Side-chain chemistry at the interface of a SinR minibinder

The binder covered a mostly helical surface of the HTH-type transcriptional regulator SinR, where a stretch of methionine, isoleucine, leucine and aromatic side chains was bordered by loops bearing polar and charged groups. The binder was a 76-residue minibinder that met this surface with its first and second helices. All structures and outcomes described here were computed predictions for the binding interface, not measurements.

Target sequence: MIGDVLKKTRAIYGYKATEMSSMLGISNSYLSEIENNKKQPSLELLQRYSEILGVRLSSLILLSENLEDATKRNKSQEFIKKMMLGLINSMSKDKGAFDESE

Starting binder sequence: SELEEQLAALYALLKFLQKLMKKIKKKIAALEKFPGNKKAEKEKEQGIRSYELAEDLEIIIRAAIKRVKKEIAASQ

Here is the predicted structure of the unmutated complex.
């Protein structure tokens, strides 16, 4: 789900939820609902998220996809996607980066 | 230490990725020699997508390196 990818990637960058919600221009509770998959983010919000992280929106969407959909995928893209997911999961798991502290 | 080992692993990953990116770029350049060839144009498009994804992975790796360096500095 896209919320998990957003939360874990934020954790890698070390942004607190309050910092990210401030940069996005949304409430902390709304960000929490998005990151916990309780609400779907708009395309505009995802674009702002990607801009803050400095990555393409298409990369965030690709990471959130369950499985490649239709036709044959480029093996390099799948390899790089696996590297990204491995990094995100490894780094976010090692720290309590999900916790807010001020 | 565990943080220093993690940092070394991130730098190794970054170097590996940069070598992969160079390989992808060389493949794109080779495919440009066959304009109008539909197979070559499709492979070139896929290579460009791979390169763009790798660029974004590099950004994420560098963000992770920055965070780990900050944690090491805080522990000293």
């Amino acid at each position: 789900m896209i919320g998990d990818v957003l939360k874990k990637t934020r954790a890698i960058y070390g942004y607190k939820a309050t910092e990210m919600s401030s940069m996005l221009g949304i409430s902390n509770s709304y960000l929490s609902e998005i990151e916990n998959n309780k609400k779907q983010p708009s395309l505009e919000l995802l674009q702002r998220y990607s801009e803050i992280l400095g990555v393409r929106l298409s990369s965030l969407i690709l990471l959130s996809e369950n499985l490649e959909d239709a036709t044959k995928r480029n093996k390099s893209q799948e390899f790089i996607k696996k590297m990204m997911l491995g990094l995100i999961n490894s780094m976010s798991k090692d720290k309590g980066a999900f916790d807010e502290s001020e | 230490s565990e943080l220093e080992e993690q940092l070394a692993a991130l730098y190794a990953l970054l170097k590996f990725l940069q070598k992969l990116m160079k390989k992808i770029k060389k493949k794109i350049a080779a495919l440009e020699k066959f304009p109008g060839n539909k197979k070559a144009e499709k492979e070139k498009e896929q290579g460009i997508r791979s390169y763009e994804l790798a660029e974004d992975l590099e950004i994420i790796i560098r963000a992770a390196i920055k965070r780990v360096k900050k944690e090491i500095a805080a522990s000293q």

Each variant was made from the current lead, the best design up to that point. Substitutions always refer to the binder.

1. A54V/I60H changed two residues in helix 2: Ala54 had only grazed target Ile80, while Ile60 had rested against target Ile12 and Leu87. When the pair was introduced into the starting design, predicted binding was greatly weakened. No reliable pose emerged. A polar histidine may have suited the hydrophobic patch poorly, but its effect could not be separated from that of the valine.

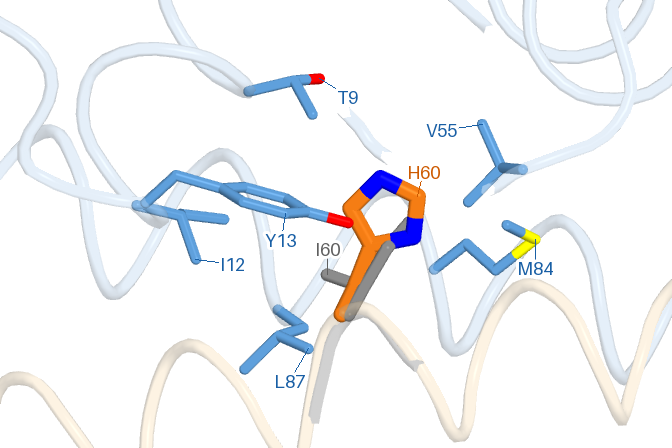
I60H laid onto the earlier design's pose near target Ile12, Tyr13 and Leu87, with the old side chain gray, the new one orange and target residues blue. The close-ups each come from a single predicted structure, whose polar contacts are dashed; some don't hold up in repeat predictions, and the text doesn't count them.

2. E71Q removed the charge from Glu71 in helix 2, which had made no lasting contact with the target. The substitution was expected to leave affinity about the same. Gln71 found no steady partner either, consistent with a peripheral position, and the starting design remained the current lead.

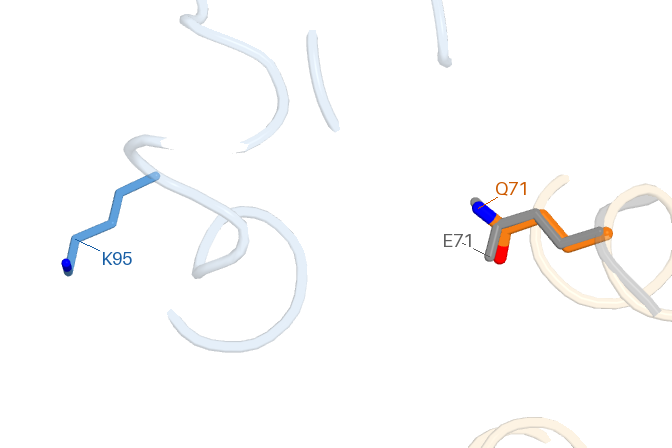
E71Q, shown with target Lys95.

3. L57F placed an aromatic ring in helix 2, where Leu57 had touched target Ile80, Met83 and Met84. Against the target, this form was predicted to perform better than the current lead. Phe57 kept those partners and reached target Leu87, while binder Ala64 gained contact with target Met91. The larger ring probably covered the hydrophobic face of the target helix more fully. L57F was carried forward.

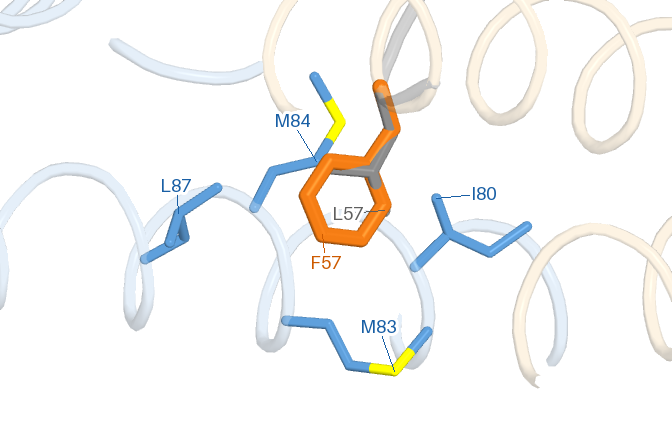
L57F beside target Ile80, Met83, Met84 and Leu87.

4. D56A shortened Asp56 in helix 2. The aspartate had lain against target Val55, Arg56 and Ser59, forming a salt bridge with Arg56 and hydrogen bonds to its backbone and to Ser59. The variant showed much poorer predicted binding. Ala56 touched only target Val55, and the loss of the polar network, which a methyl group cannot sustain, was the likely cause.

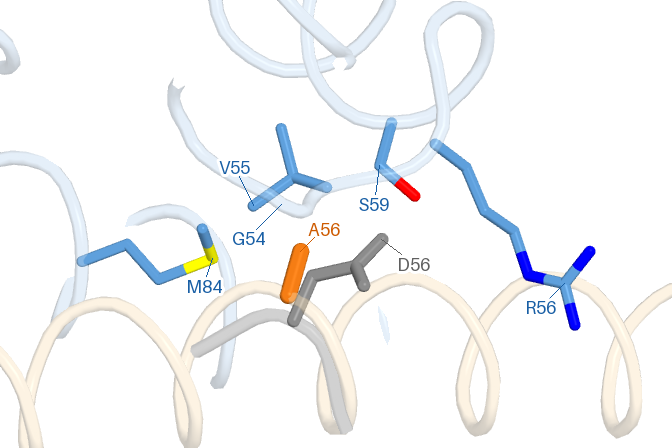
D56A with target Val55, Arg56 and Ser59.

5. F16L/L53F altered both helices. Binder Phe16 had contacted target Phe79 and Met83, and binder Leu53 had nestled among target Ser59, Gln77, Ile80, Lys81 and Met84. With both substitutions in the current lead, modelled binding weakened. Leu16 lost target Phe79, while Phe53 exchanged target Gln77 for Leu62 and Leu63. Binder Gln46 and Ser50 also lost contacts, although Leu13 and Ile60 gained some. Either reduced coverage at position 16 or crowding at 53 could have been responsible.

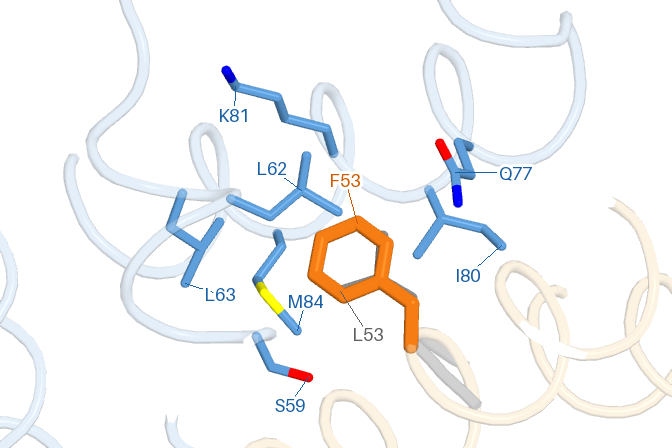
L53F among target Ser59, Leu62, Leu63, Gln77, Ile80 and Met84.

6. D56Q put a longer, neutral amide in place of the aspartate that had bonded to target Arg56 and Ser59. It was expected to lower affinity sharply. Gln56 retained the hydrogen bond to the backbone of target Arg56 but lost the salt bridge and the bond to Ser59, and binder Glu52 let go of Arg56 as well. Polarity alone was apparently insufficient without aspartate's charge and length.

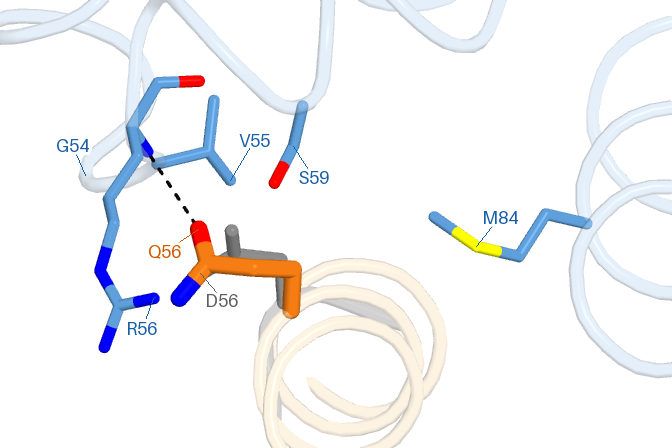
D56Q alongside target Val55, Arg56 and Ser59.

7. E52K reversed the charge of Glu52 in helix 2, which had leaned on target Arg56 and made a backbone hydrogen bond with it. This form performed worse than the current lead in the predictions. Lys52 kept the same contacts, so these did not explain the result. Repulsion between lysine and the target arginine was a plausible cause.

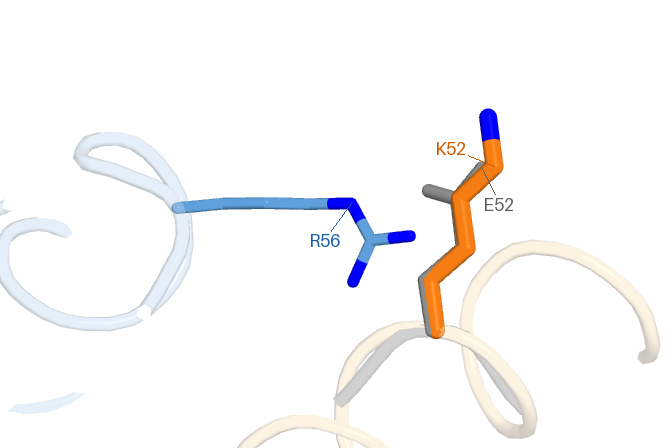
E52K next to target Arg56.

8. L20A/E71D shortened a side chain on each helix. Leu20 had touched target Phe79 and Ile80, and Glu71, in the current lead, had formed a salt bridge with target Lys95. The variant showed poorer computed binding. Neither Ala20 nor Asp71 held a steady contact. Both probably fell short of their partners, though the cost of each was unresolved.

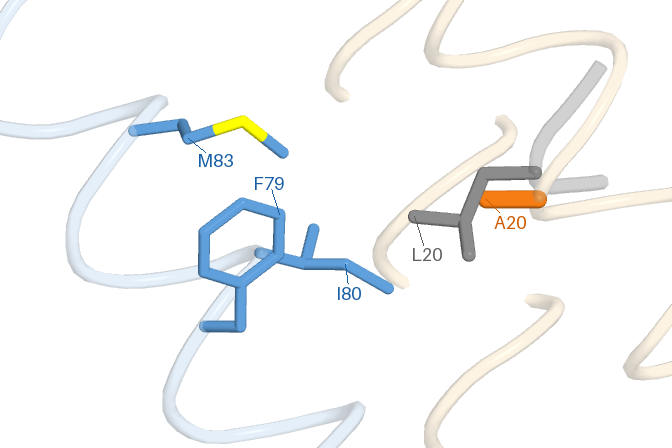
L20A facing target Phe79, Ile80 and Met83.

9. L13A trimmed Leu13 in helix 1, which had only brushed target Met83 and Leu87. When it was introduced, predicted binding weakened. Ala13 had no stable contact, and binder Ser50 and Ala64 lost packing against the target, although binder Ile60 gained target Tyr13. These distant changes suggested that the leucine helped seat the helices despite its light contact.

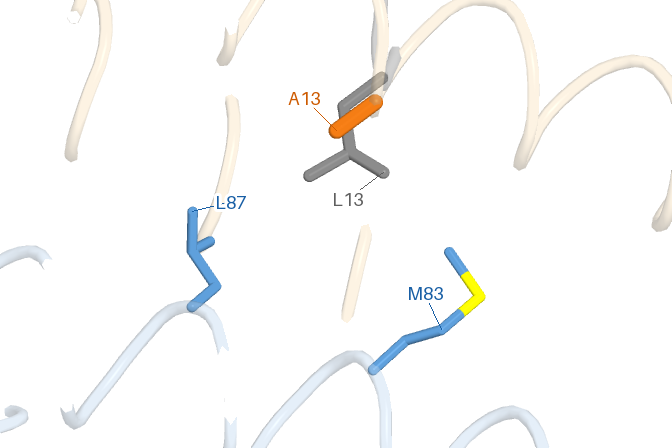
L13A near target Met83 and Leu87.

10. D56N preserved the approximate shape of Asp56, the partner of target Arg56 and Ser59, while removing its charge. The substitution was expected to reduce affinity greatly. The binder could not be placed with confidence, so the new contacts were unknown. Taken with the alanine and glutamine variants, the result pointed to a need for the negatively charged carboxylate.

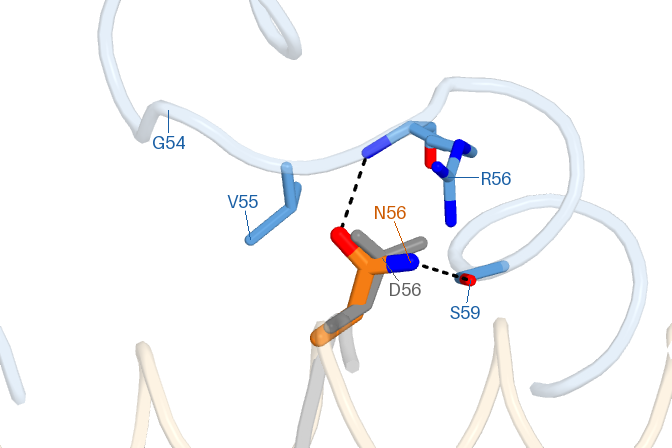
D56N with target Gly54, Val55, Arg56 and Ser59.

11. F57H/I59L changed two residues in helix 2. Phe57 had covered target Ile80, Met83, Met84 and Leu87, and Ile59 had touched target Val55. This form was predicted to perform far worse than the current lead, and it gave no dependable pose. Burying a polar imidazole on that nonpolar surface may have been costly, but a contribution from the different branching of Leu59 could not be excluded.

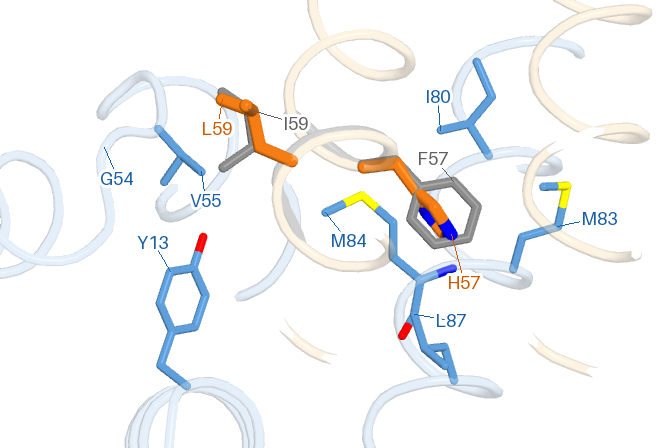
F57H/I59L with target Val55, Ile80, Met83, Met84 and Leu87.

12. I60R/A63P replaced Ile60 and Ala63 in helix 2, which had sat against target Ile12 and Tyr13, respectively. The variant showed far poorer modelled binding. Its placement was too uncertain to assign contacts. Arginine brings a charge to a hydrophobic site, and proline lacks the backbone NH that a helix uses for hydrogen bonding, so either might have disrupted the interface.

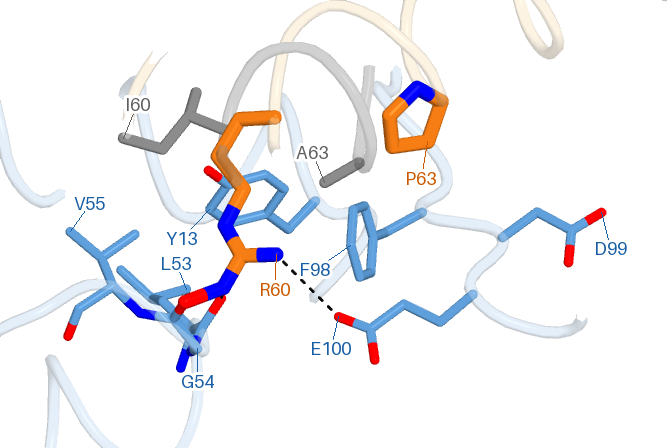
I60R/A63P with target Tyr13, Leu53, Gly54, Val55 and Phe98.

13. I59K introduced a flexible, charged side chain where Ile59 had packed against target Val55. With this substitution in the current lead, predicted binding was weakened. Lys59 still touched Val55 and added a hydrogen bond to the backbone of target Gly54, but binder Gln46 and Ser50 lost interactions with target Asn74 and Gln77. The new bond apparently did not repay those losses or the cost of placing a charge there.

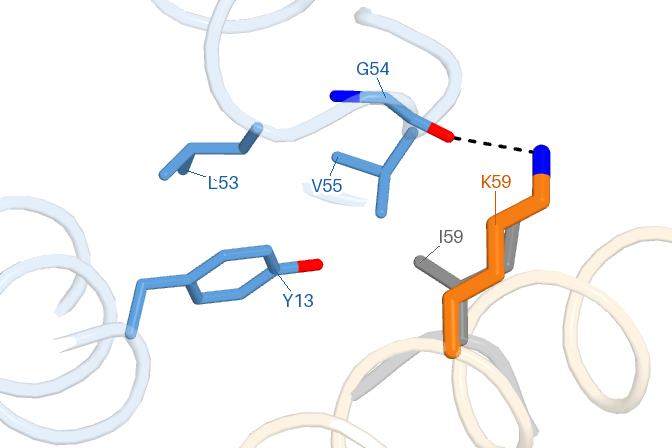
I59K beside target Tyr13, Gly54 and Val55.

14. R67M replaced Arg67, late in helix 2, which had touched target Ile12 and hydrogen-bonded to the backbone of target Ala11. It was expected to lower affinity. Met67 lay against target Ile12 and Lys95 without that bond, and binder Ser50 lost its packing with target Gln77. The flexible methionine may have fitted too loosely to make up for what was lost.

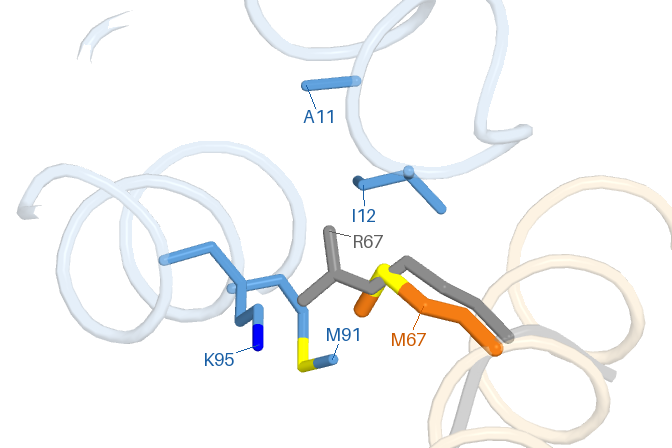
R67M near target Ala11, Ile12, Met91 and Lys95.

15. L53S put a small polar residue where binder Leu53 had filled the space among target Ser59, Gln77, Ile80, Lys81 and Met84. In the predictions, this form performed far worse than the current lead. Ser53 made only a hydrogen bond to target Gln77, and binder Phe57 shifted from target Leu87 to Leu63. Leaving the pocket largely empty probably cost much more than the hydrogen bond returned.

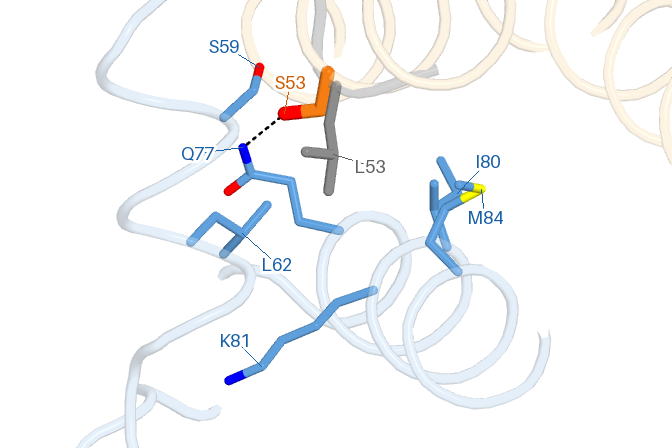
L53S among target Ser59, Gln77, Ile80, Lys81 and Met84.

16. I24F enlarged Ile24 in helix 1, which had scarcely reached target Ile80. The variant showed better predicted binding. Phe24 settled against target Ser76 and Ile80, while binder Leu20 gave up its contact with Ile80. The ring likely spanned a gap at the edge of the interface that isoleucine had left open. I24F joined L57F in the current lead.

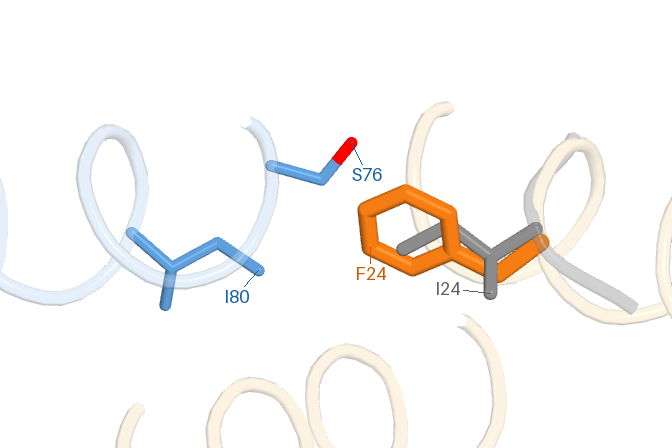
I24F facing target Ser76 and Ile80.

17. R49A/R67L removed two arginines from helix 2. Arg49 had skimmed target Asn74 and Gln77, while Arg67 had contacted target Ile12 and bonded to the backbone of Ala11. When the pair was introduced, computed binding improved. Ala49 remained marginal, and Leu67 kept target Ile12 without the hydrogen bond, so the contacts offered no clear explanation. Less positive charge near the target's basic residues may have helped, but neither substitution was tested alone, and removing the charge with R67M had not sufficed. Both were carried forward.

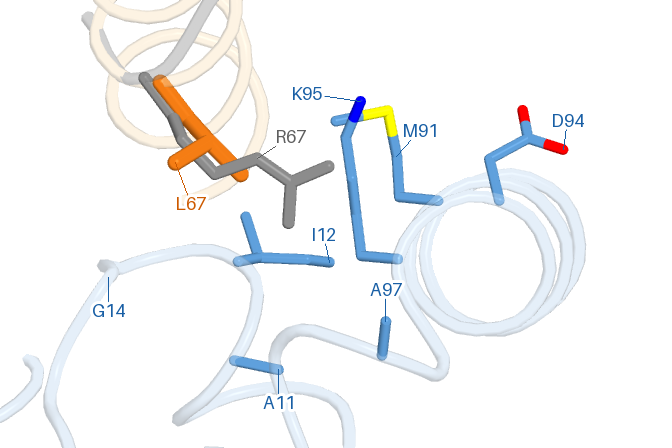
R67L with target Ala11, Ile12, Met91 and Lys95.

18. A49L added bulk at Ala49, which had lain at the fringe of target Asn74 and Gln77. The substitution was expected to lower affinity. Leu49 only grazed Gln77, binder Gln46 rearranged its hydrogen bonds, and binder Ser50 lost its bond to target Asn74. A branched hydrophobic group probably disturbed this polar region while adding little packing, and Ala49 was retained.

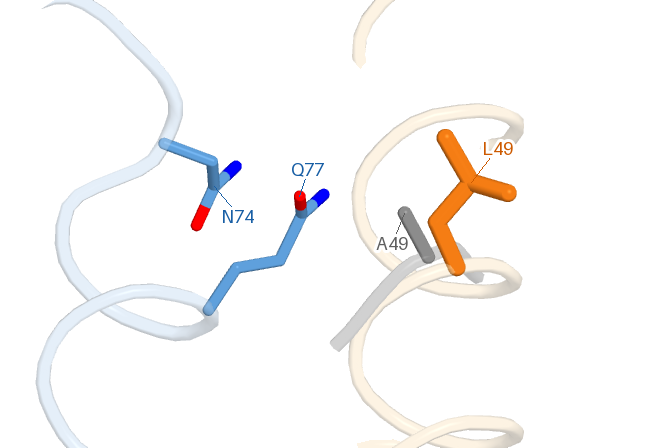
A49L beside target Asn74 and Gln77.

The best design overall came from variant 17 and carried I24F/R49A/L57F/R67L. It was predicted to bind far better than the starting design, and its interface was modelled with confidence.

Final binder sequence: SELEEQLAALYALLKFLQKLMKKFKKKIAALEKFPGNKKAEKEKEQGIASYELAEDFEIIIRAAIKLVKKEIAASQ

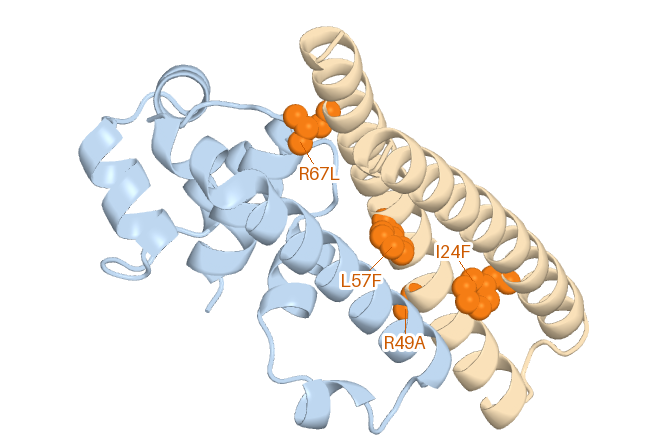
The final complex, with the target pale blue, the binder pale orange and the side chains that differ from the start as orange spheres.

The predictions favored a binder that combined broad hydrophobic coverage with a precise acidic anchor. On helix 2, Leu53 and Phe57 covered the target helix around Ile80 and Met84, while Asp56 engaged target Arg56 and Ser59 and tolerated none of the replacements tried. Binder Glu52 and Glu55 added acidic surroundings for the same arginine. Helix 1 extended the nonpolar surface with Phe16, Leu20 and Phe24, apparently supported by Leu13. Farther along helix 2, nonpolar Ile59, Ile60, Ala63 and Leu67 met target Val55, Ile12 and Tyr13, while at its other end Gln46 and Ser50 supplied hydrogen bonds around target Asn74.

The predictions disfavored a neutral residue at binder position 56, lysine at 52 or 59, small side chains at 13 or 53, leucine at 49 and methionine at 67. Polar residues at 57 or 60, smaller ones at 16 or 20, and proline within helix 2 also appeared unfavorable, although that evidence came only from paired substitutions.